Designing a minibinder against a Nocardia DUF6891 domain-containing protein

This site poses a problem of mixed chemistry. Nonpolar side chains, which favor burial, lie among acidic ones, which need water or a polar partner. A binder must cover the former without stranding the latter.

Target sequence: MDDVGVWDTRVADTDCDRLVRVFAALRGRQVAALHSAGQEMSQGLAEVDELLAGAPEFIGYCFYHRDDVERAIAGGGLYIAFGPRDPEVEETEGPAIGRIVVEELTKAGLTTSWDGTFEQRILIESFHWNQTF

Starting binder, 88 residues: LEGLQEIALFYIRALMFDIQNAPGAHELVPYKKAILDSETEEEFSENFQNFVDYVRGVIDGLPGEERRKQRELVEEMEREVEEEKEAQ

A model of the two together, with the target as the first chain:
Amino acid sequence: MDDVGVWDTRVADTDCDRLVRVFAALRGRQVAALHSAGQEMSQGLAEVDELLAGAPEFIGYCFYHRDDVERAIAGGGLYIAFGPRDPEVEETEGPAIGRIVVEELTKAGLTTSWDGTFEQRILIESFHWNQTF
Amino acid sequence: LEGLQEIALFYIRALMFDIQNAPGAHELVPYKKAILDSETEEEFSENFQNFVDYVRGVIDGLPGEERRKQRELVEEMEREVEEEKEAQ
């Protein structure tokens, strides 16, 4: 992907290219967005907690972990976990964070499935993982 | 007490994310709140055991591989809570 092609709407983006831009945009909206955080959920939450401890400007977080990537490679879509900074108010404040995440994902052209509650993670449907990092 | 609550909350967050769609998982919210609202180690221990007992019932309904993963997470939580009690 070439920086000089910013106005070239015919350059094909991968889903991973779109996700990189989404996560950058989310950070600009005070959502701590982490790529490939941990192998599984508990490790991912630990990475989020460590980042948030040093960054009081964030009001919430989102991430996927490496097991989520494996699910996406297998054709199951990519799940995005999200939540507010304070876990004690996840159920009441989490939906606002999830809406920000879905808004940015949708603007990037990614199709999402989410019921609007903290009780479900956001699913990016048919996510094609092709990153080689 | 606060150390115990912090350890439990970390594992509870991961558990609840992993089993969000399982039947009965929504009912974990009041159990989580009871743990966080505990004012003594005795209250914590009772509320923690209630959470564990309930979440094991939810986990038992999961398909084989996911059930095993979640059982391991609960066992780790219990071990870490026990270790913290011994450190106090």
């Amino acid at each position: 992907m070439d920086d000089v092609g910013v106005w070239d709407t015919r350059v094909a983006d991968t889903d991973c290219d779109r996700l990189v831009r989404v996560f950058a945009a989310l950070r600009g909206r005070q959502v701590a967005a982490l790529h490939s955080a941990g192998q599984e959920m508990s490790q991912g939450l630990a990475e989020v907690d460590e980042l948030l401890a040093g960054a009081p400007e964030f009001i919430g977080y989102c991430f996927y972990h490496r097991d989520d990537v494996e699910r996406a490679i297998a054709g199951g879509g990519l799940y995005i976990a999200f939540g507010p900074r304070d876990p004690e108010v996840e159920e009441t404040e989490g939906p606002a964070i999830g809406r920000i995440v879905v808004e940015e994902l949708t603007k990037a052209g990614l199709t999402t499935s989410w019921d609007g509650t903290f009780e479900q993670r956001i699913l990016i449907e048919s996510f094609h993982w092709n990153q080689t990092f | 007490l606060e150390g115990l609550q912090e350890i439990a909350l970390f594992y509870i967050r991961a558990l609840m994310f992993d089993i969000q769609n399982a039947p009965g998982a929504h009912e974990l919210v009041p159990y989580k709140k009871a743990i966080l609202d505990s004012e003594t180690e005795e209250e914590f221990s009772e509320n923690f055991q209630n959470f564990v007992d309930y979440v094991r019932g939810v986990i038992d309904g999961l398909p084989g591989e996911e059930r095993r993963k979640q059982r391991e997470l609960v066992e780790e939580m219990e071990r870490e809570v026990e270790e913290e009690k011994e450190a106090q």

The target offers Met41, Leu45, Ala81 and Phe118 alongside Asp49, Glu90, Glu91 and Glu119. The binder meets them mainly with its first two helices and the loop between. Each step edits the incumbent, the best binder so far. All structures and binding effects here are computed from models rather than measured.

1. Problem: Does I7T/I12A strengthen predicted binding to the target? Solution: No, predicted binding gets weaker. Neither isoleucine, both in the binder's first helix, touches the target steadily, and the variant cannot be placed reliably. Trimming nonpolar side chains might disturb the binder's own packing, but the contacts offer no explanation.

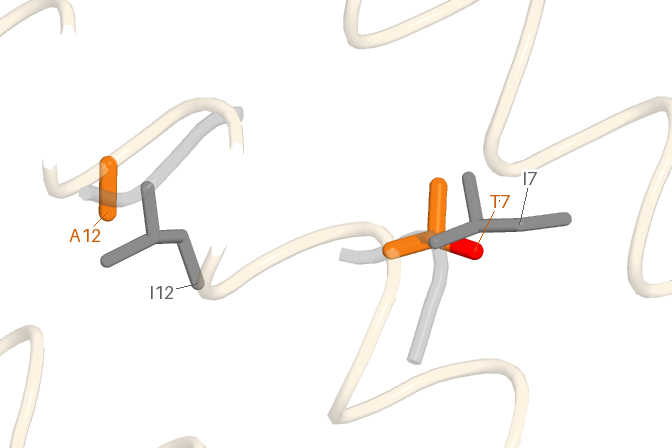
I7T/I12A is shown with no target residue near enough to draw; close-ups color old side chains gray, new ones orange and target residues blue. Each close-up shows one of several predicted models, with close polar atoms joined by dashes; the text counts only contacts that most of the models share.

2. Problem: Determine whether L9M/Q20R/L36V retains, exceeds, or falls short of the incumbent's predicted binding. Solution: It falls far short. In the incumbent, Leu9 rests on the target's Pro87, Leu36 meets its Glu88, and the loop residue Gln20 hydrogen-bonds to the backbone of its Arg121. A longer, charged arginine may not reproduce that bond, but with three edits and no dependable pose, the cause stays open.

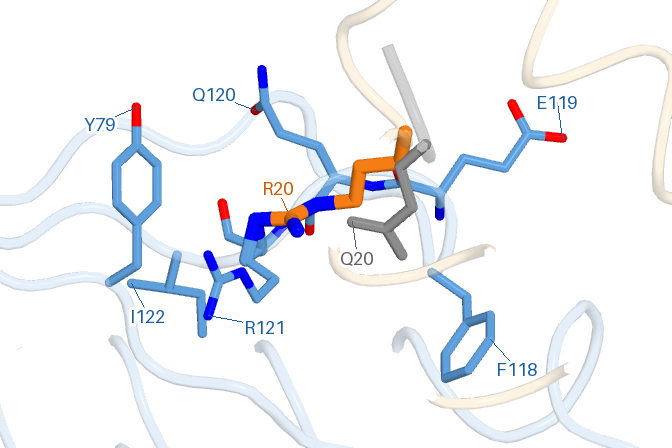
Q20R is shown with the target's Tyr79, Glu119, Gln120 and Arg121.

3. Problem: If we swap in D37E, does the modelled binder hold onto the target any differently? Solution: Not really; the prediction is about the same. Position 37, in the second helix, makes no lasting target contact with either side chain, and the edit preserves the charge. The incumbent stays.

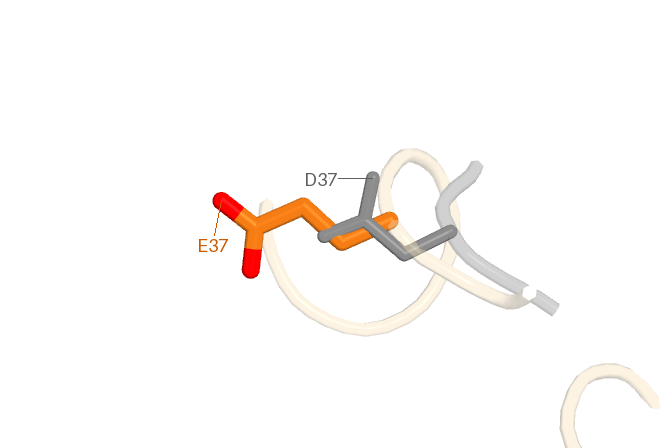
D37E is shown with no target residue within drawing range.

4. Problem: Explain whether H26G/V29A/Q49E gains or loses predicted affinity compared with the incumbent. Solution: It loses a great deal. On the binder's second helix, His26 hydrogen-bonds to the target's Glu119 and Val29 lies against its Glu91; Gln49, in the third helix, has no regular partner. The variant's placement is uncertain. Shortening two contacting side chains could be costly, and glycine may also loosen the helix.

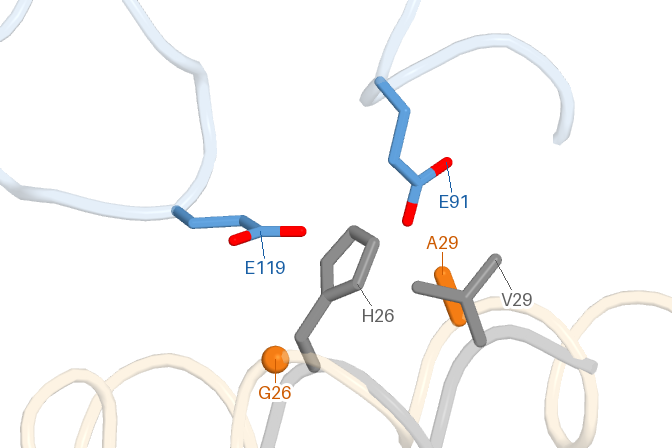
V29A and H26G appear beside the target's Glu91 and Glu119.

5. Problem: Does F10V strengthen predicted binding? Solution: No, it is predicted to be much weaker. The binder's Phe10 spreads its ring over Ser42, Leu45 and Ala46 on a target helix, and with valine no convincing pose emerges. This lone edit suggests that a short, branched side chain cannot cover the same surface.

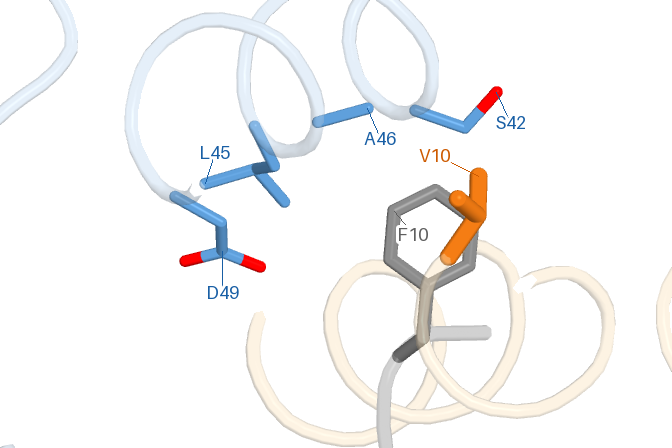
F10V is shown with the target's Ser42, Leu45, Ala46 and Asp49.

6. Problem: Determine whether F17W/E39K retains, exceeds, or falls short of the incumbent's predicted binding. Solution: It exceeds it and becomes the incumbent. Like Phe17, the first-helix Trp17 touches the target's Met41, Ala81, Phe118 and Arg121. It gives up Leu45 but reaches Tyr61 and Phe82, and hydrogen-bonds to Arg121 and the backbone of Phe118. The binder's Arg13 also gains the target's Phe118 while losing Asp49 and Pro87, Gln20 gains hydrogen bonds to the target's Gln120, and Phe10 leaves its Ala46. Loop position 39 stays out of contact. The larger ring, with its NH donor, is the likelier cause, though E39K makes the binder less negative and is not tested separately.

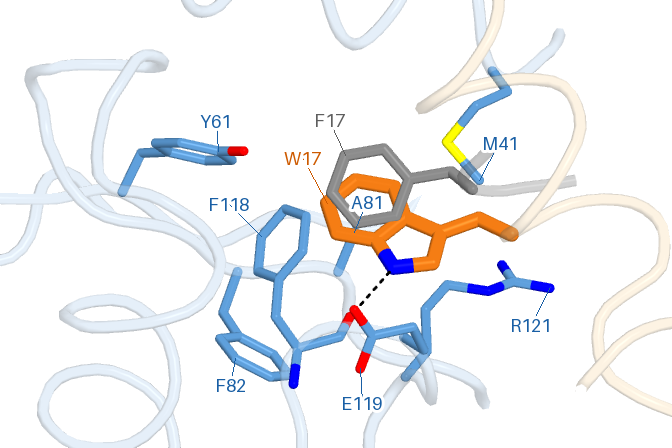
F17W is shown among the target's Met41, Tyr61, Ala81, Phe82, Phe118 and Arg121.

7. Problem: If we swap in L9K/F10L/N21V, does the modelled binder hold on any differently? Solution: Yes, its predicted hold is far weaker. In the incumbent, Leu9 touches the target's Pro87 and Glu90, Phe10 covers its Leu45, and the loop residue Asn21 hydrogen-bonds to its Tyr79. The edits add a charge, remove a ring and remove a polar amide. No trustworthy pose results, and any of them could be responsible.

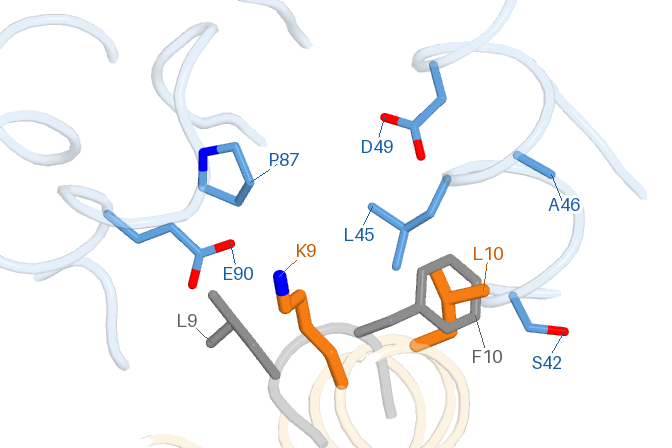
F10L and L9K appear with the target's Ser42, Leu45, Pro87 and Glu90.

8. Problem: Explain whether A14I/W17H gains or loses predicted affinity. Solution: It loses heavily. The binder's Ala14 sits against the target's Met41, where isoleucine may be too bulky, and histidine offers less nonpolar surface than Trp17. The model finds no settled arrangement, so this step cannot separate crowding from underfilling.

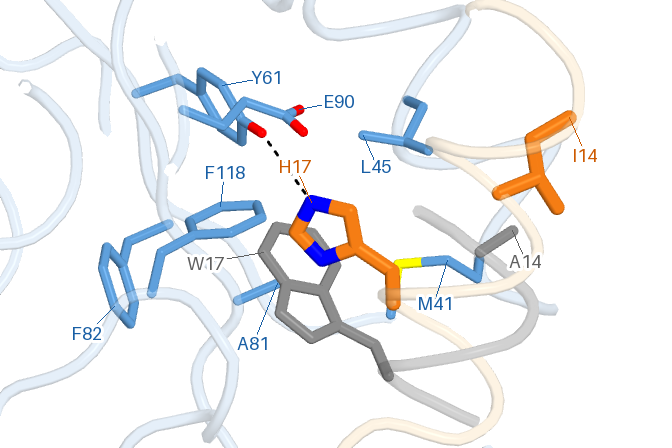
W17H and A14I are shown with the target's Met41, Leu45, Tyr61 and Phe118.

9. Problem: Does R13N/V29F strengthen predicted binding? Solution: No, predicted binding drops sharply. The binder's Arg13 lies along the target's Leu45 and Phe118 and forms a salt bridge with its Glu90, a dual role for which asparagine lacks both length and charge. Val29 now adjoins the target's Glu119, where a ring might crowd. Without a reliable pose, both explanations remain inferences.

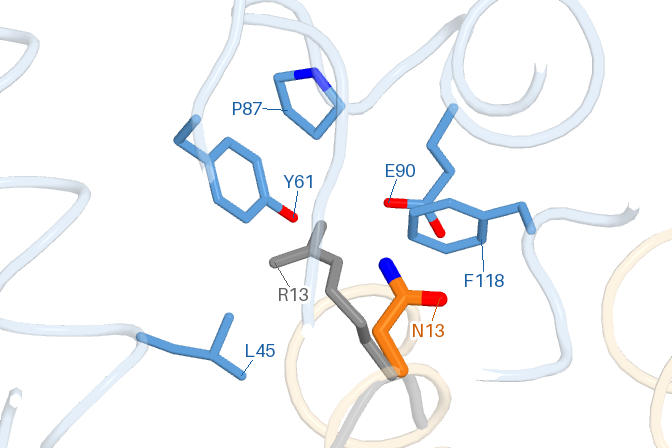
R13N, laid onto the earlier design's pose, is shown with the target's Leu45, Glu90 and Phe118.

10. Problem: Determine whether F10L/K32L/L73P retains, exceeds, or falls short of the incumbent's predicted binding. Solution: It falls well short. The binder's Lys32, on the second helix, forms salt bridges with the target's Glu90 and Glu91, which leucine cannot do. Phe10 again loses its ring, and proline may disrupt the fourth helix, where Leu73 has no stable target contact. The pose is unresolved, and blame cannot be divided.

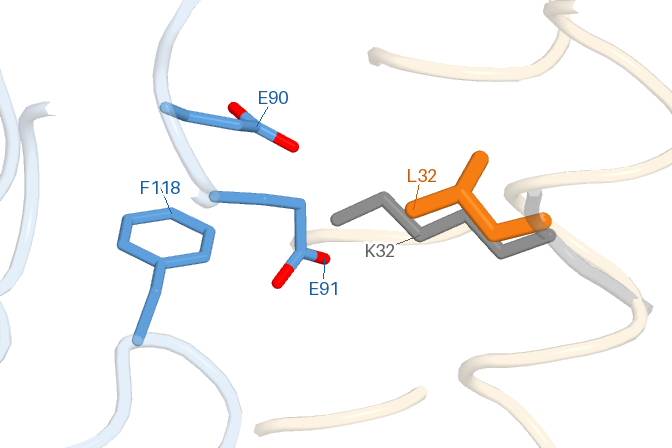
K32L, laid onto the earlier design's pose, is shown with the target's Glu90, Glu91 and Phe118.

11. Problem: If we swap in W17H alone, does the modelled binder hold on any differently? Solution: Yes, it is predicted to lose much of its hold, and it cannot be positioned with confidence. This edit could therefore account for step 8 without A14I. Histidine can still donate a hydrogen bond, so the pocket between the target's Met41 and Phe118 probably needs a larger, less polar ring.

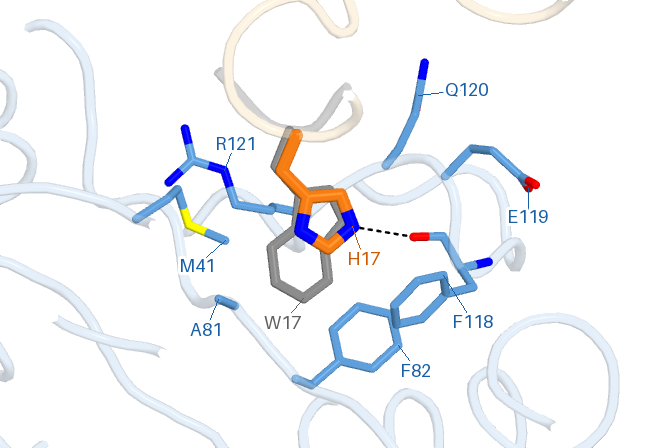
W17H is shown with the target's Met41, Ala81, Phe82, Phe118 and Arg121.

12. Problem: Explain whether L73Y gains or loses predicted affinity. Solution: It loses affinity in the model. From the binder's fourth helix, Tyr73 forms a hydrogen bond to the target's Ser42 that leucine could not make. The contacts therefore do not explain the decline; an added bond is no guarantee of a better design.

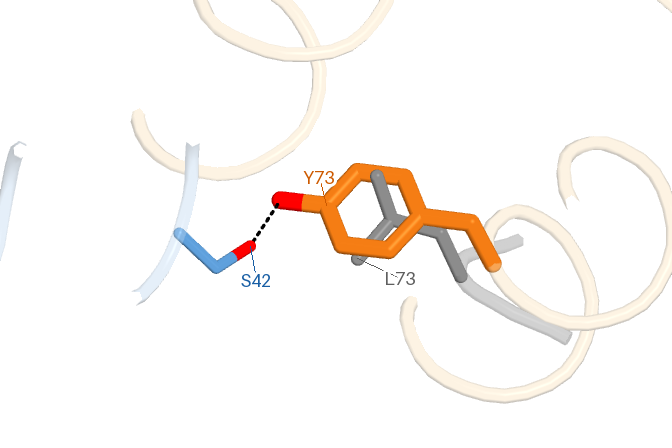
L73Y appears beside the target's Ser42.

13. Problem: Does L9F/M16F/W17Y strengthen predicted binding? Solution: No, it is predicted to be far weaker, with no clear pose. Along the binder's first helix, rings replace Leu9, beside the target's Pro87 and Glu90, and Met16, which only grazes its Glu119. Tyrosine at 17 may bury a hydroxyl without a partner, but the accompanying edits prevent a verdict on it.

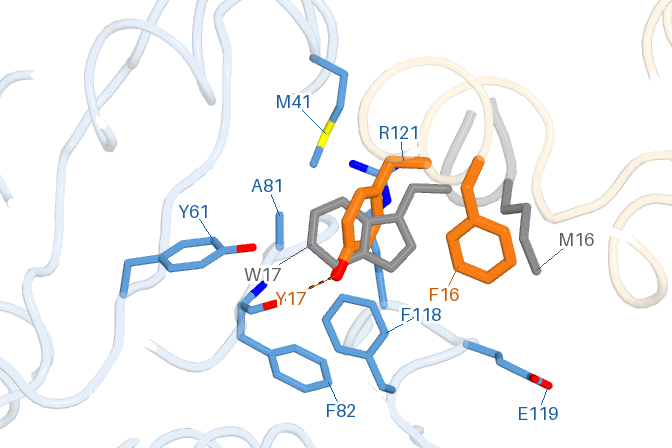
W17Y and M16F are shown with the target's Met41, Tyr61, Phe118 and Glu119.

14. Problem: Determine whether D18W retains, exceeds, or falls short of the incumbent's predicted binding. Solution: It falls short by a wide margin. The binder's Asp18, late in the first helix, just brushes the target's Met41. Tryptophan yields no credible pose, perhaps because this edge of the interface has no room for it.

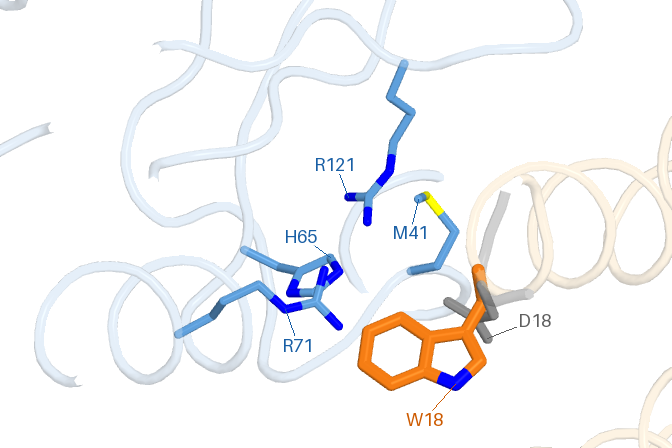
D18W is shown with the target's Met41, His65, Arg71 and Arg121.

15. Problem: If we swap in D18N, does the modelled binder hold on any differently? Solution: Yes, it is predicted to hold on better and becomes the incumbent. Asn18 makes the same glancing contact with the target's Met41, so no new interaction explains the gain. Asparagine keeps aspartate's size but drops its charge, which may suit a nonpolar neighbor on an acidic target.

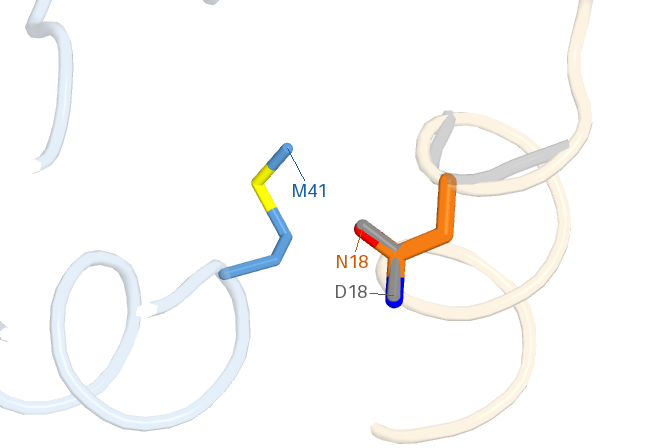
D18N appears beside the target's Met41.

16. Problem: Explain whether F10G/M16Q gains or loses predicted affinity. Solution: The predicted loss is large. Gly10 abandons the contacts of Phe10 with the target's Ser42 and Leu45, while Gln16 merely skims its Glu91, Phe118 and Glu119. The binder's Arg13 regains a salt bridge with the target's Asp49 but leaves its Phe118. Given step 5, the missing ring is the likelier cause.

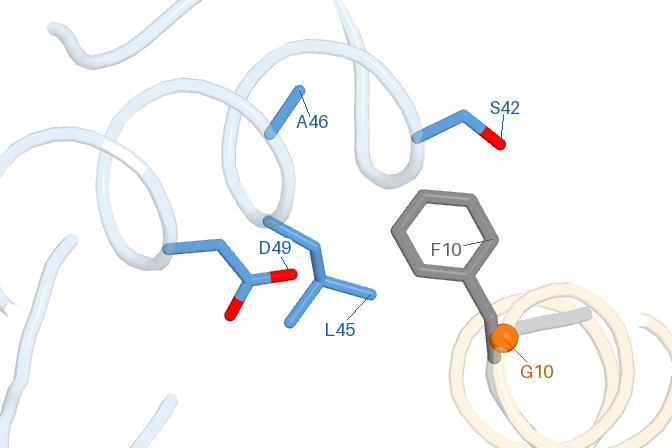
F10G is shown with the target's Ser42, Leu45, Ala46 and Asp49.

17. Problem: Does N21L strengthen predicted binding? Solution: No, predicted binding is much weaker. Leucine cannot replace the hydrogen bond from the binder's Asn21 to the target's Tyr79, and only lightly touches Tyr79 and Gln120. The neighboring Gln20 also loses its hydrogen bonds to the target's Gln120, suggesting that Asn21 helps position the binder's loop.

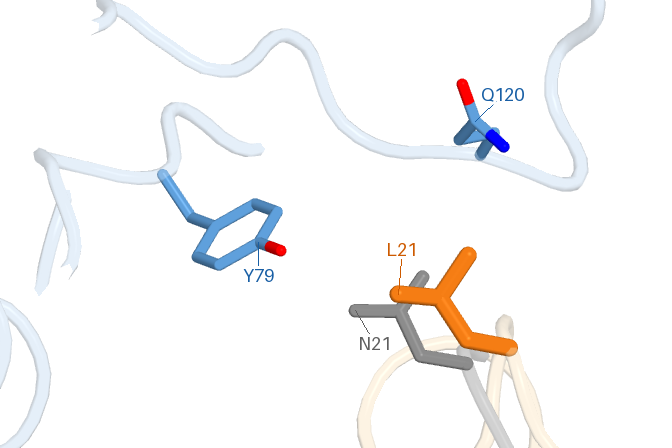
N21L is shown with the target's Tyr79 and Gln120.

18. Problem: Determine whether E6K/I12A/I19V retains, exceeds, or falls short of the incumbent's predicted binding. Solution: It exceeds it and becomes the incumbent. None of these first-helix positions contacts the target steadily before or after, though the binder's Leu36 regains contact with the target's Glu88. A more favorable charge or altered helix packing might help, but no edit is isolated. I12A also appears in step 1, so it is not harmful in every setting.

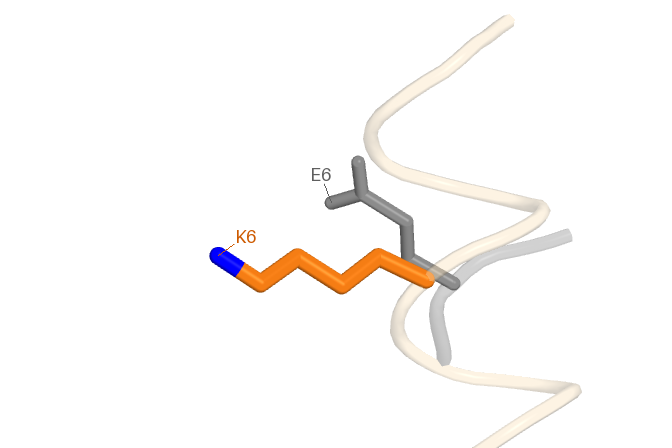
E6K is shown with no target residue close enough to include.

The best design overall carries E6K/I12A/F17W/D18N/I19V/E39K. Its predicted binding is far better than that of the starting binder, and its interface is modelled with confidence.

Final binder: LEGLQKIALFYARALMWNVQNAPGAHELVPYKKAILDSKTEEEFSENFQNFVDYVRGVIDGLPGEERRKQRELVEEMEREVEEEKEAQ

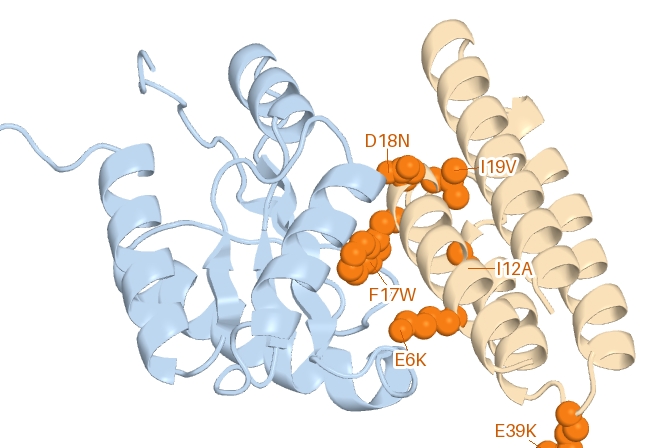
The whole final complex shows the target in pale blue, the binder in pale orange and side chains that differ from the start as orange spheres.

What does this target want? The predictions favor two aromatic anchors on the binder's first helix: Phe10 over the target's Ser42, Leu45 and Ala46, and Trp17 among its Met41, Tyr61, Ala81, Phe82, Phe118 and Arg121. In the binder's loop, they favor amides, with Gln20 bonding to the target's Gln120 and Arg121, and Asn21 to its Tyr79. Position 18 does best with small, neutral asparagine.

The best model also keeps long, positive side chains, Arg13 facing the target's Glu90 and Lys32 facing its Glu90 and Glu91, with modest nonpolar contacts from the binder's Ala14, Val29 and Leu36. These positions, like Gln20, change only in combination, so their individual importance is less certain. Every improving step makes the binder less negative, a suggestive trend rather than proof.

The predictions disfavor shrinking position 10, histidine at 17, great bulk at 18, a nonpolar side chain at 21, and tyrosine at 73 despite its added hydrogen bond.